Nanobody edits against a DUF5666 domain

The target is a DUF5666 domain-containing protein from Lichenibacterium, possibly just one domain of it: MSDTVTLSGTVADVFAHRFTLKGEGGTVLADLGPKGAERIRLAPGDVVTVTGDAKPSEIKVRTVLRAGETVEVPQGPKPHGKPHGRPGDRSEAA

The starting nanobody, numbered sequentially along the chain: QVQLQESGGGLVQAGGSLRLSCVASGRISSTDAWVWFRQAPGKERKFVAAIHREKTAYAESVKGRFTISRDNAKNTVHLQMNSLKPEDTAVYYCHSFPEYSDEEYWGKGTQVTVSS

Co-folded model of the target and the binder:
């Protein structure tokens, strides 16, 4: 089960399609996805507000607000091969 | 599936060092990100360090003291922890994230205890 969260902070590090967000509650990992990272080119020092789905280890970002502009993260490819949560996965081809 | 196994935890005096290892069994790409998290008793899981390709990232509380590295040939990631403090006491978890997928692989954790 995932919860939707909104967090504000300063971008600390950027790597792959992820970044770290330094805020009041500490540093969290956030994931833009490959297409999101191409569209939203964050840099260390950027002050942002993100919304997204909270997972145990990171936030899957849906929106980023930076300098008064909100950018939505494009949806990535559907997940494959998860050990759990494969309802209607491709192994059950009809 | 991929299984991750952490090792190298233990009890150490403040100011000491430990080297954690995380070994993957199964397919891991050289382009996957590897992340260490930690969870202290009664606290939320917190980001510690990440490595992806040649880039590294660290939480501010560990920057300058911890170093993450990877050995792609051995499907292994290490966390060198120097100048340890009691507040570093936690279970340390290793995670691996494919670069172009939202699949996730998790370890079971290794306990690090730093006494004053």
């Amino acid at each position: 089960m995932s919860d939707t969260v909104t967090l504000s902070g300063t971008v600390a590090d950027v790597f792959a399609h992820r970044f770290t967000l330094k805020g009041e509650g500490g540093t969290v990992l956030a994931d833009l996805g490959p297409k999101g990272a191409e569209r939203i080119r964050l840099a260390p020092g950027d002050v942002v507000t993100v919304t997204g789905d909270a997972k145990p280890s990171e936030i899957k970002v849906r929106t980023v607000l930076r300098a008064g502009e909100t950018v939505e993260v494009p949806q990535g490819p559907k997940p494959h091969g998860k050990p759990h949560g494969r309802p209607g996965d491709r192994s059950e081809a009809a | 599936q991929v299984q991750l196994q952490e090792s190298g935890g233990g009890l150490v005096q403040a100011g000491g060092s430990l080297r954690l290892s995380c070994v993957a069994s199964g397919r891991i790409s050289s382009t996957d990100a590897w992340v260490w998290f930690r969870q202290a008793p009664g606290k939320e899981r917190k980001f510690v360090a990440a490595i992806h390709r040649e880039k590294t990232a660290y939480a501010e509380s560990v920057k300058g003291r911890f170093t993450i590295s990877r050995d792609n040939a051995k499907n292994t990631v290490h966390l060198q922890m120097n100048s340890l403090k009691p507040e570093d006491t936690a279970v340390y978890y290793c995670h691996s994230f494919p670069e172009y997928s939202d699949e996730e692989y998790w370890g079971k954790g290794t306990q690090v205890t730093v006494s004053s």

Nothing was tested at the bench, so every structure and outcome here is a computed prediction.

1. The starting binder is the first template, and its CDR2 residue H52 rests on target F15 and A16, hydrogen-bonding to the A16 backbone. What happens with H52G, P98S and E103H, the last two at CDR3 sites without steady contact? The modelled interface holds level, and the template stays. G52 and S98 only graze target F15 and R18, respectively, and H103 stays free, so the histidine's contacts at 52 seem dispensable.

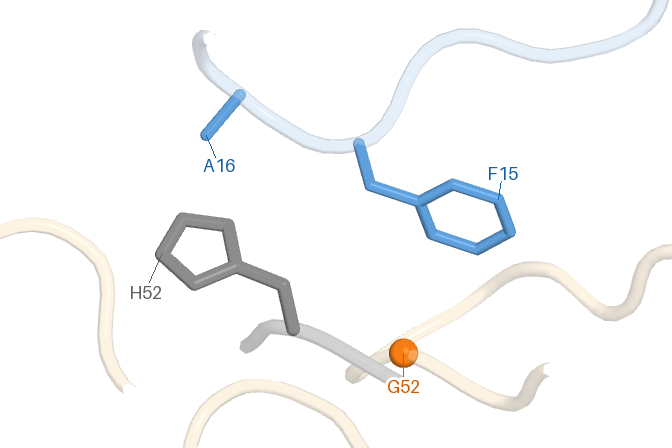
H52G beside target F15 and A16, with the old side chain gray, the new one orange and target residues blue. Throughout, dashed lines are the polar contacts of just the one model drawn; the description keeps to bonds found in a majority of the models.

2. Binder A50, in CDR2, lies against target F15. What does A50L do? The mutant ties with the template in silico and is not kept. L50 still meets F15, but the pose shifts: binder A33 reaches F15 and E104 pairs with target R18, while binder A57 loses D13 and F15, and F47 loses T20. Gains and losses may cancel.

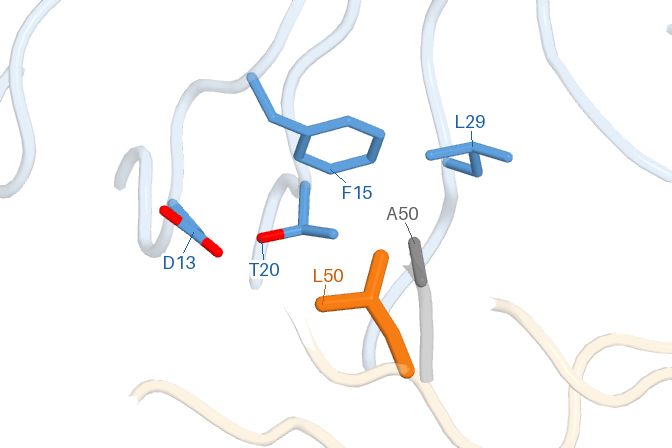
A50L with target D13, F15, T20 and L29.

3. In CDR2, binder K55 leans on target F15 and Y58 brushes D13. How do K55R and Y58L fare? Predicted performance is about unchanged, so the template stands. R55 only skims target V14, and L58 has no stable partner. The binder resettles, apparently trading contacts evenly, as its F37 gains target L29 while its W106 leaves P56, among other changes.

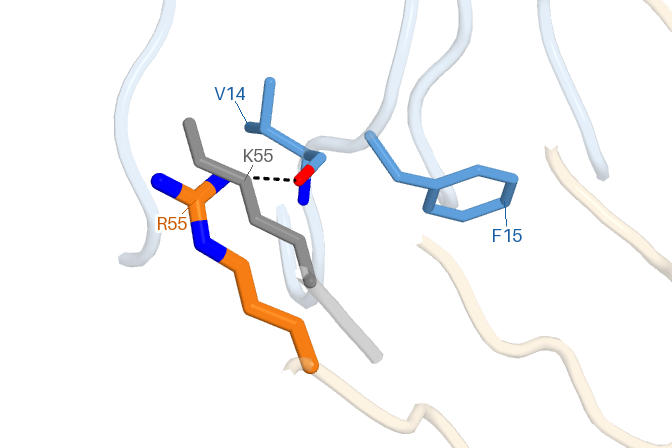
K55R near target V14 and F15.

4. Binder A50 touches target F15, and F97 in CDR3 covers target R18, L29 and E58. What comes of A50E with F97L? This mutant underperforms in silico and is dropped. It cannot be placed reliably on the target. Burying a charge against the F15 ring could be costly, but the two edits cannot be separated.

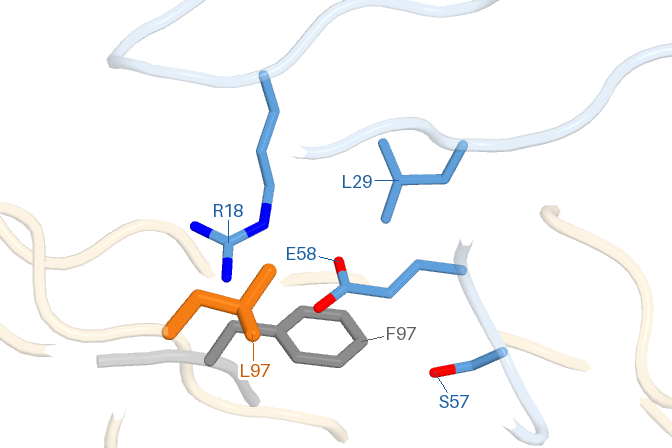
F97L with target R18, L29, S57 and E58.

5. How does H52L, alone, affect a binder position that contacts target F15 and A16? The modelled interface is neither better nor worse, and the template remains. L52 keeps F15 only, and a shifted pose takes binder F47 off target T20 and A57 off D13. Again the hydrogen bond to A16 looks optional.

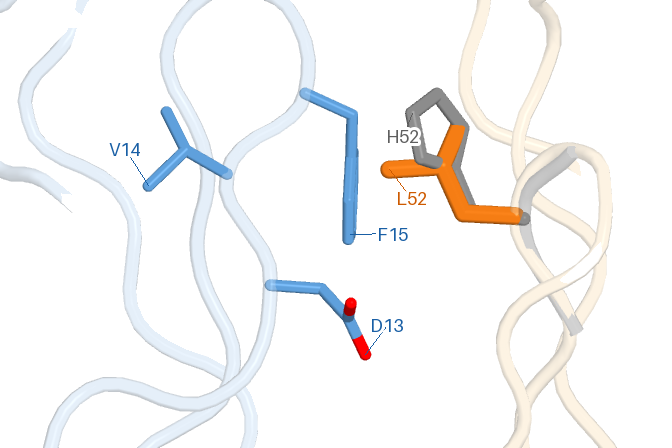
H52L with target D13, V14 and F15, the old binder laid onto the new pose.

6. In CDR3, binder E99 makes a backbone hydrogen bond to target H17, while S101 has no lasting contact. What follows from E99Y and S101D? The modelled interface improves greatly, and this mutant becomes the template. Y99 keeps the backbone bond and lays its ring against target A16, H17 and P34. Since D101 finds no partner, the new aromatic packing is the likelier cause, though neither edit is tested alone.

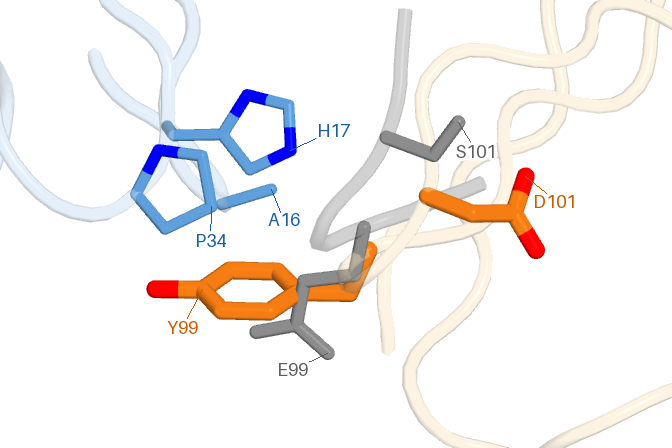
E99Y and S101D with target A16, H17 and P34.

7. Binder A59 in CDR2 grazes target T27, F97 sits on R18 and L29, and D102 in CDR3 brushes K82. What do A59L, F97P and D102Q do together? They underperform the template badly in silico and are discarded. No dependable pose emerges. Proline may distort CDR3, or the lost negative charge may matter near the target's lysines.

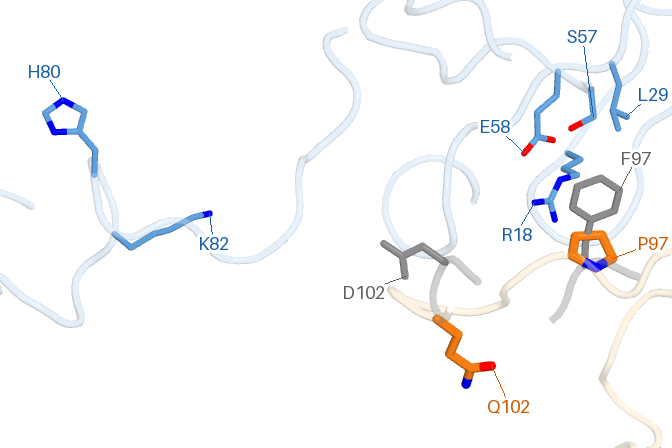
F97P and D102Q with target R18, L29, S57, E58, H80 and K82.

8. Binder H52 still lies on target F15 and A16. What is the effect of H52Y? The prediction scarcely moves, and the edit is left behind. Y52 touches the same two residues. With glycine, leucine and tyrosine all tolerated, this position seems to discriminate little.

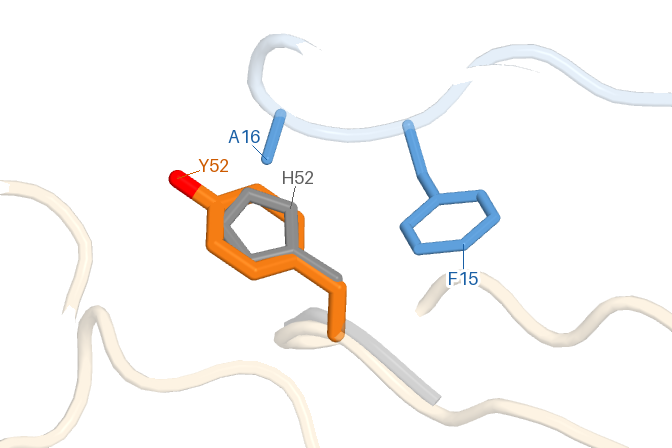
H52Y against target F15 and A16.

9. Binder A57 in CDR2 nestles against target D13 and F15, and P98 lightly touches H17. How does the mutant with A57P and P98S compare? Its modelled interface deteriorates sharply, so the template is retained. Both new residues keep the old contacts, but the pose moves, and binder F97 swaps target L29 for A16. P98S was part of a neutral mutant earlier, which casts suspicion on proline straining the backbone at 57.

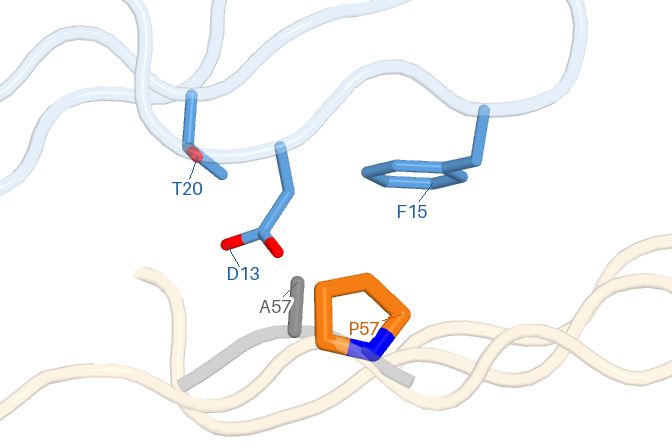
A57P with target D13, F15 and T20.

10. With binder A57 on target D13 and F15, and E103 just reaching K82, what do A57S and E103D bring? The pair underperforms in silico and is set aside. S57 hydrogen-bonds to target D13 and T20 but leaves F15, D103 has no steady contact, and binder F47 loses target L29. The new polar bonds may not repay the lost hydrophobic packing.

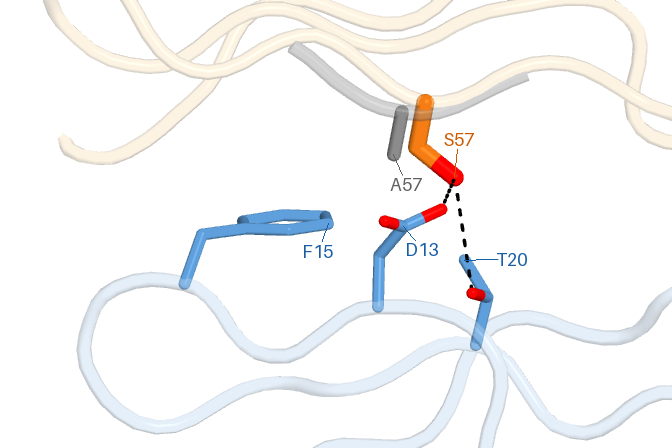
A57S with target D13, F15 and T20.

11. Binder F97 contacts target R18 and L29, and Y99 contacts A16, H17 and P34. What happens under F97E and Y99Q? A steep deterioration in the modelled interface rules this mutant out. It has no trustworthy pose. Two rings give way to polar side chains, and losing the Y99 packing is one plausible cause.

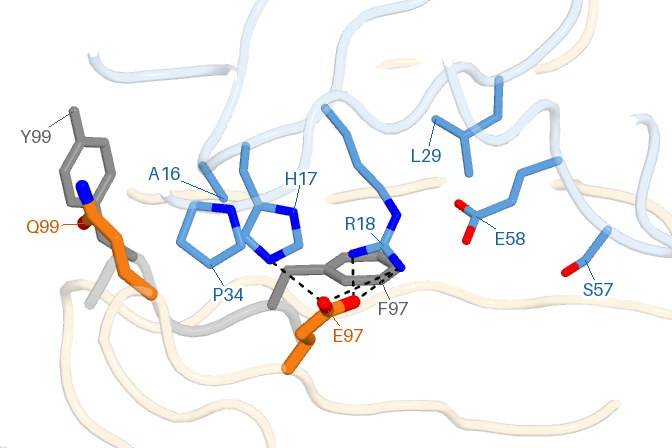
F97E and Y99Q with target A16, H17, R18, L29, P34, S57 and E58.

12. Binder F97 rests on target R18 and L29, P98 grazes H17, and E104 in CDR3 sits near the like-charged target E58. What results from F97A, P98D and E104Y? The mutant outperforms the template by a wide margin in silico and replaces it. Y104 lies against target K55, P56 and E58 and hydrogen-bonds to E58, whereas A97 hardly reaches R18 and D98 has no steady partner. Binder H95 gains a hydrogen bond to target S57, and Y99 reaches D31 while losing its backbone bond to H17. Exchanging repulsion for packing probably helps, and a smaller residue at 97 may let the loop settle, but no edit is isolated.

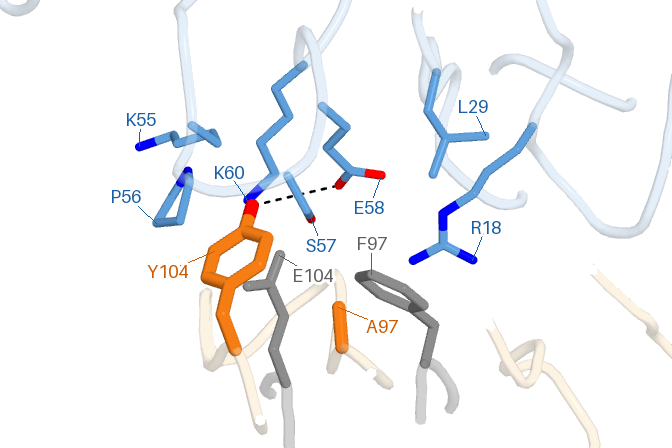
E104Y and F97A with target R18, L29, K55, P56, S57, E58 and K60.

13. Binder A59 makes only glancing contact with target T27. What does A59L do by itself? The modelled interface improves, giving a new template. L59 is still marginal at T27, while in the framework binder F37 gains target L29 and F47 loses T27. The leucine's own contacts do not explain the gain.

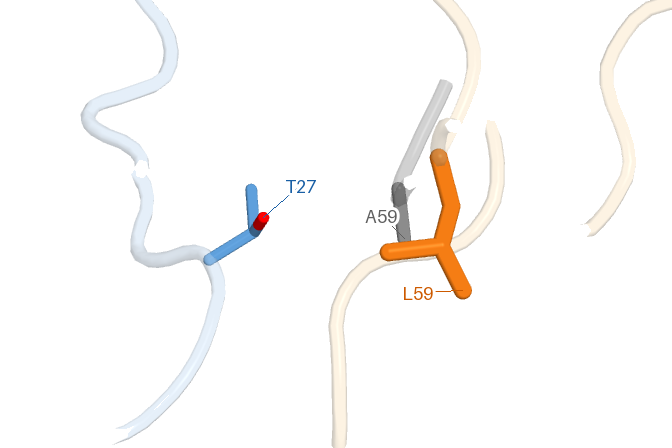
A59L beside target T27.

14. Binder Y99 now spans target H17, D31 to P34, and K60, with a backbone bond to K60. Y100 covers target P34 and P77 to P79, and Y104 holds K55, P56 and E58. How do Y99F, Y100F and Y104F perform? They underperform heavily in silico, and the template stays. In a shifted pose, F99 merely skims target R18, F100 keeps only P34, F104 scarcely meets E58, and binder H95 lets go of S57. Only hydroxyls are removed, so at least one appears important, perhaps the one at 104, where tyrosine bonded to E58.

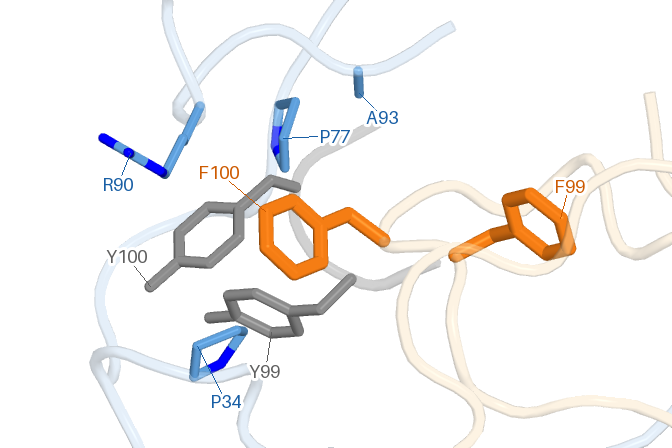
Y99F and Y100F with target P34, P77, R90 and A93, the old binder laid onto the new pose.

15. Binder K55 touches target F15, and Y100 lies on P34, P77, K78 and P79. What about K55R with Y100K? The modelled interface deteriorates severely, and neither edit is kept. No reliable pose is found. K55R appeared in a neutral mutant before, so K100 is the stronger suspect: it removes a ring from the prolines and puts positive charge near target K78.

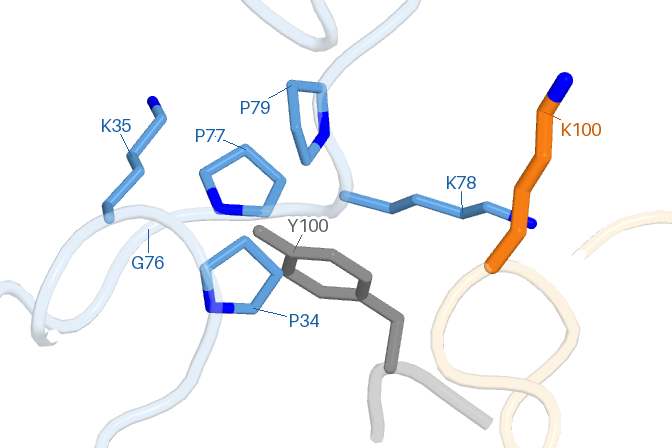
Y100K with target P34, K35 and G76 to P79, the mutant laid onto the template's pose.

16. Binder L59 brushes target T27, while Y100 occupies that proline-rich patch. Where do L59F and Y100N lead? In silico the mutant underperforms by a long way and is rejected. F59 rests more fully on T27, but N100 only grazes target K78. Aromatic rings stack well on prolines, and a small amide probably cannot replace that contact.

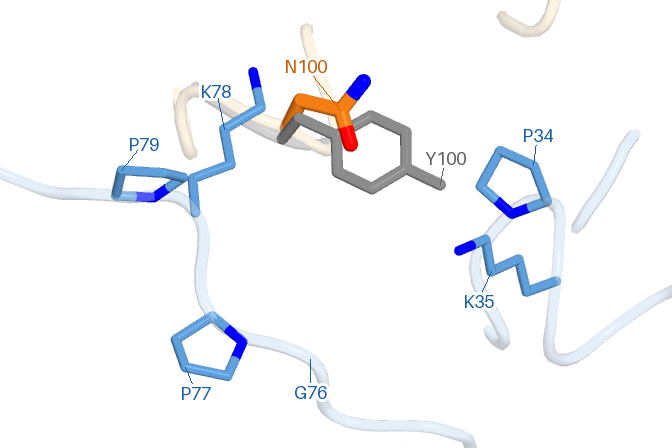
Y100N with target P34, K35 and G76 to P79.

17. Binder D102 forms salt bridges with target K55 and K60. What does D102Y do alone? It causes a large deterioration in the modelled interface, so D102 stays. The mutant has no convincing pose. This single edit suggests that the two lysines need a compact acidic partner, which a bulky neutral ring cannot supply.

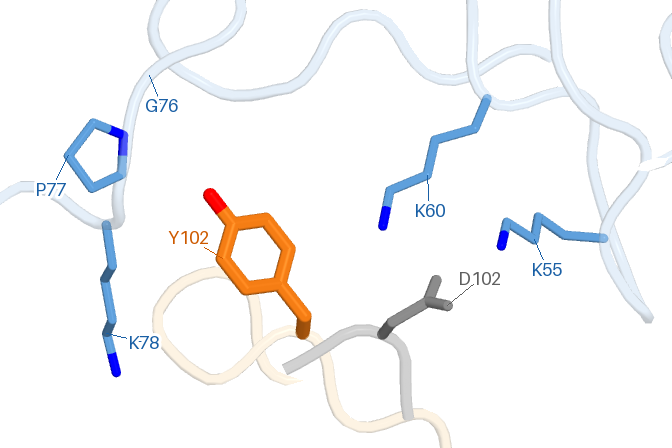
D102Y with target K55, K60 and G76 to K78, the mutant laid onto the template's pose.

18. Binder T31 in CDR1 has a backbone bond to target H17, Y99 lies between H17, the D31 to P34 stretch and K60, and D102 pairs with target K55 and K60. How do T31L, Y99W and D102Y fare? The trio underperforms drastically in silico, leaving the template in place. The pose shifts, L31 loses contact, and W99 and Y102 only brush target H17 and P34, respectively. Binder H95 also loses its bond to target S57. D102Y could account for the decline unaided, so the other edits are hard to judge.

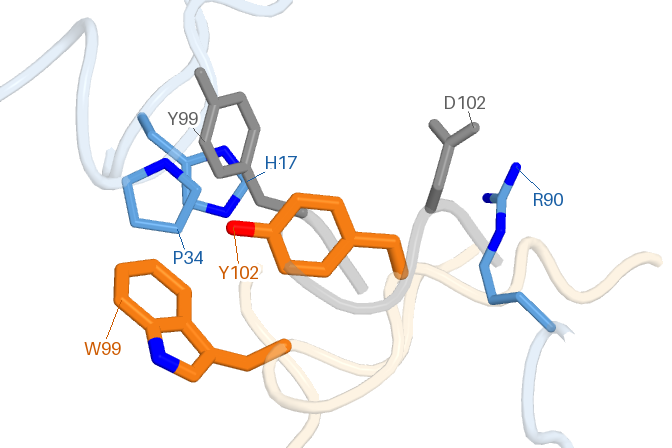
Y99W and D102Y with target H17, P34 and R90, the old binder laid onto the new pose.

The best design is mutant 13, which carries A59L, F97A, P98D, E99Y, S101D and E104Y and far outperforms the start in silico, with a confidently predicted interface: QVQLQESGGGLVQAGGSLRLSCVASGRISSTDAWVWFRQAPGKERKFVAAIHREKTAYLESVKGRFTISRDNAKNTVHLQMNSLKPEDTAVYYCHSADYYDDEYYWGKGTQVTVSS

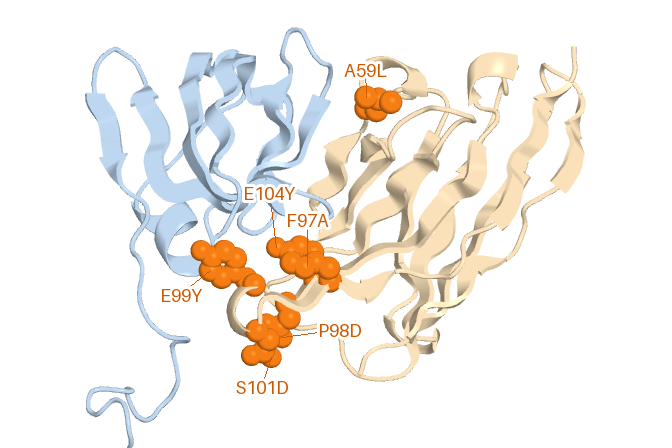
The final complex, with the target pale blue, the binder pale orange and side chains that differ from the start as orange spheres.

Against this target, the predictions favor a CDR3 with tyrosine at 99 along target H17 and D31 to P34, at 100 on the prolines, and at 104 beside P56 and E58. They also favor aspartate at 102 between target K55 and K60. Binder H95 and W106 meet target S57, framework F37 and F47 cover L29, and T31 and D32 in CDR1 engage H17, with D32 also pairing with R18. Around target F15, alanine suits binder 57, position 50 accepts alanine or leucine, and 52 is permissive. Leucine is preferred to alanine at 59, and 97 can be small.

The predictions disfavor losing the charge at 102, stripping all three tyrosine hydroxyls, and keeping an acid at 104 near target E58. Mutants with lysine or asparagine at 100, glutamate at 50, serine at 57, or proline at 57 or 97 also do poorly, although each of those edits came with others.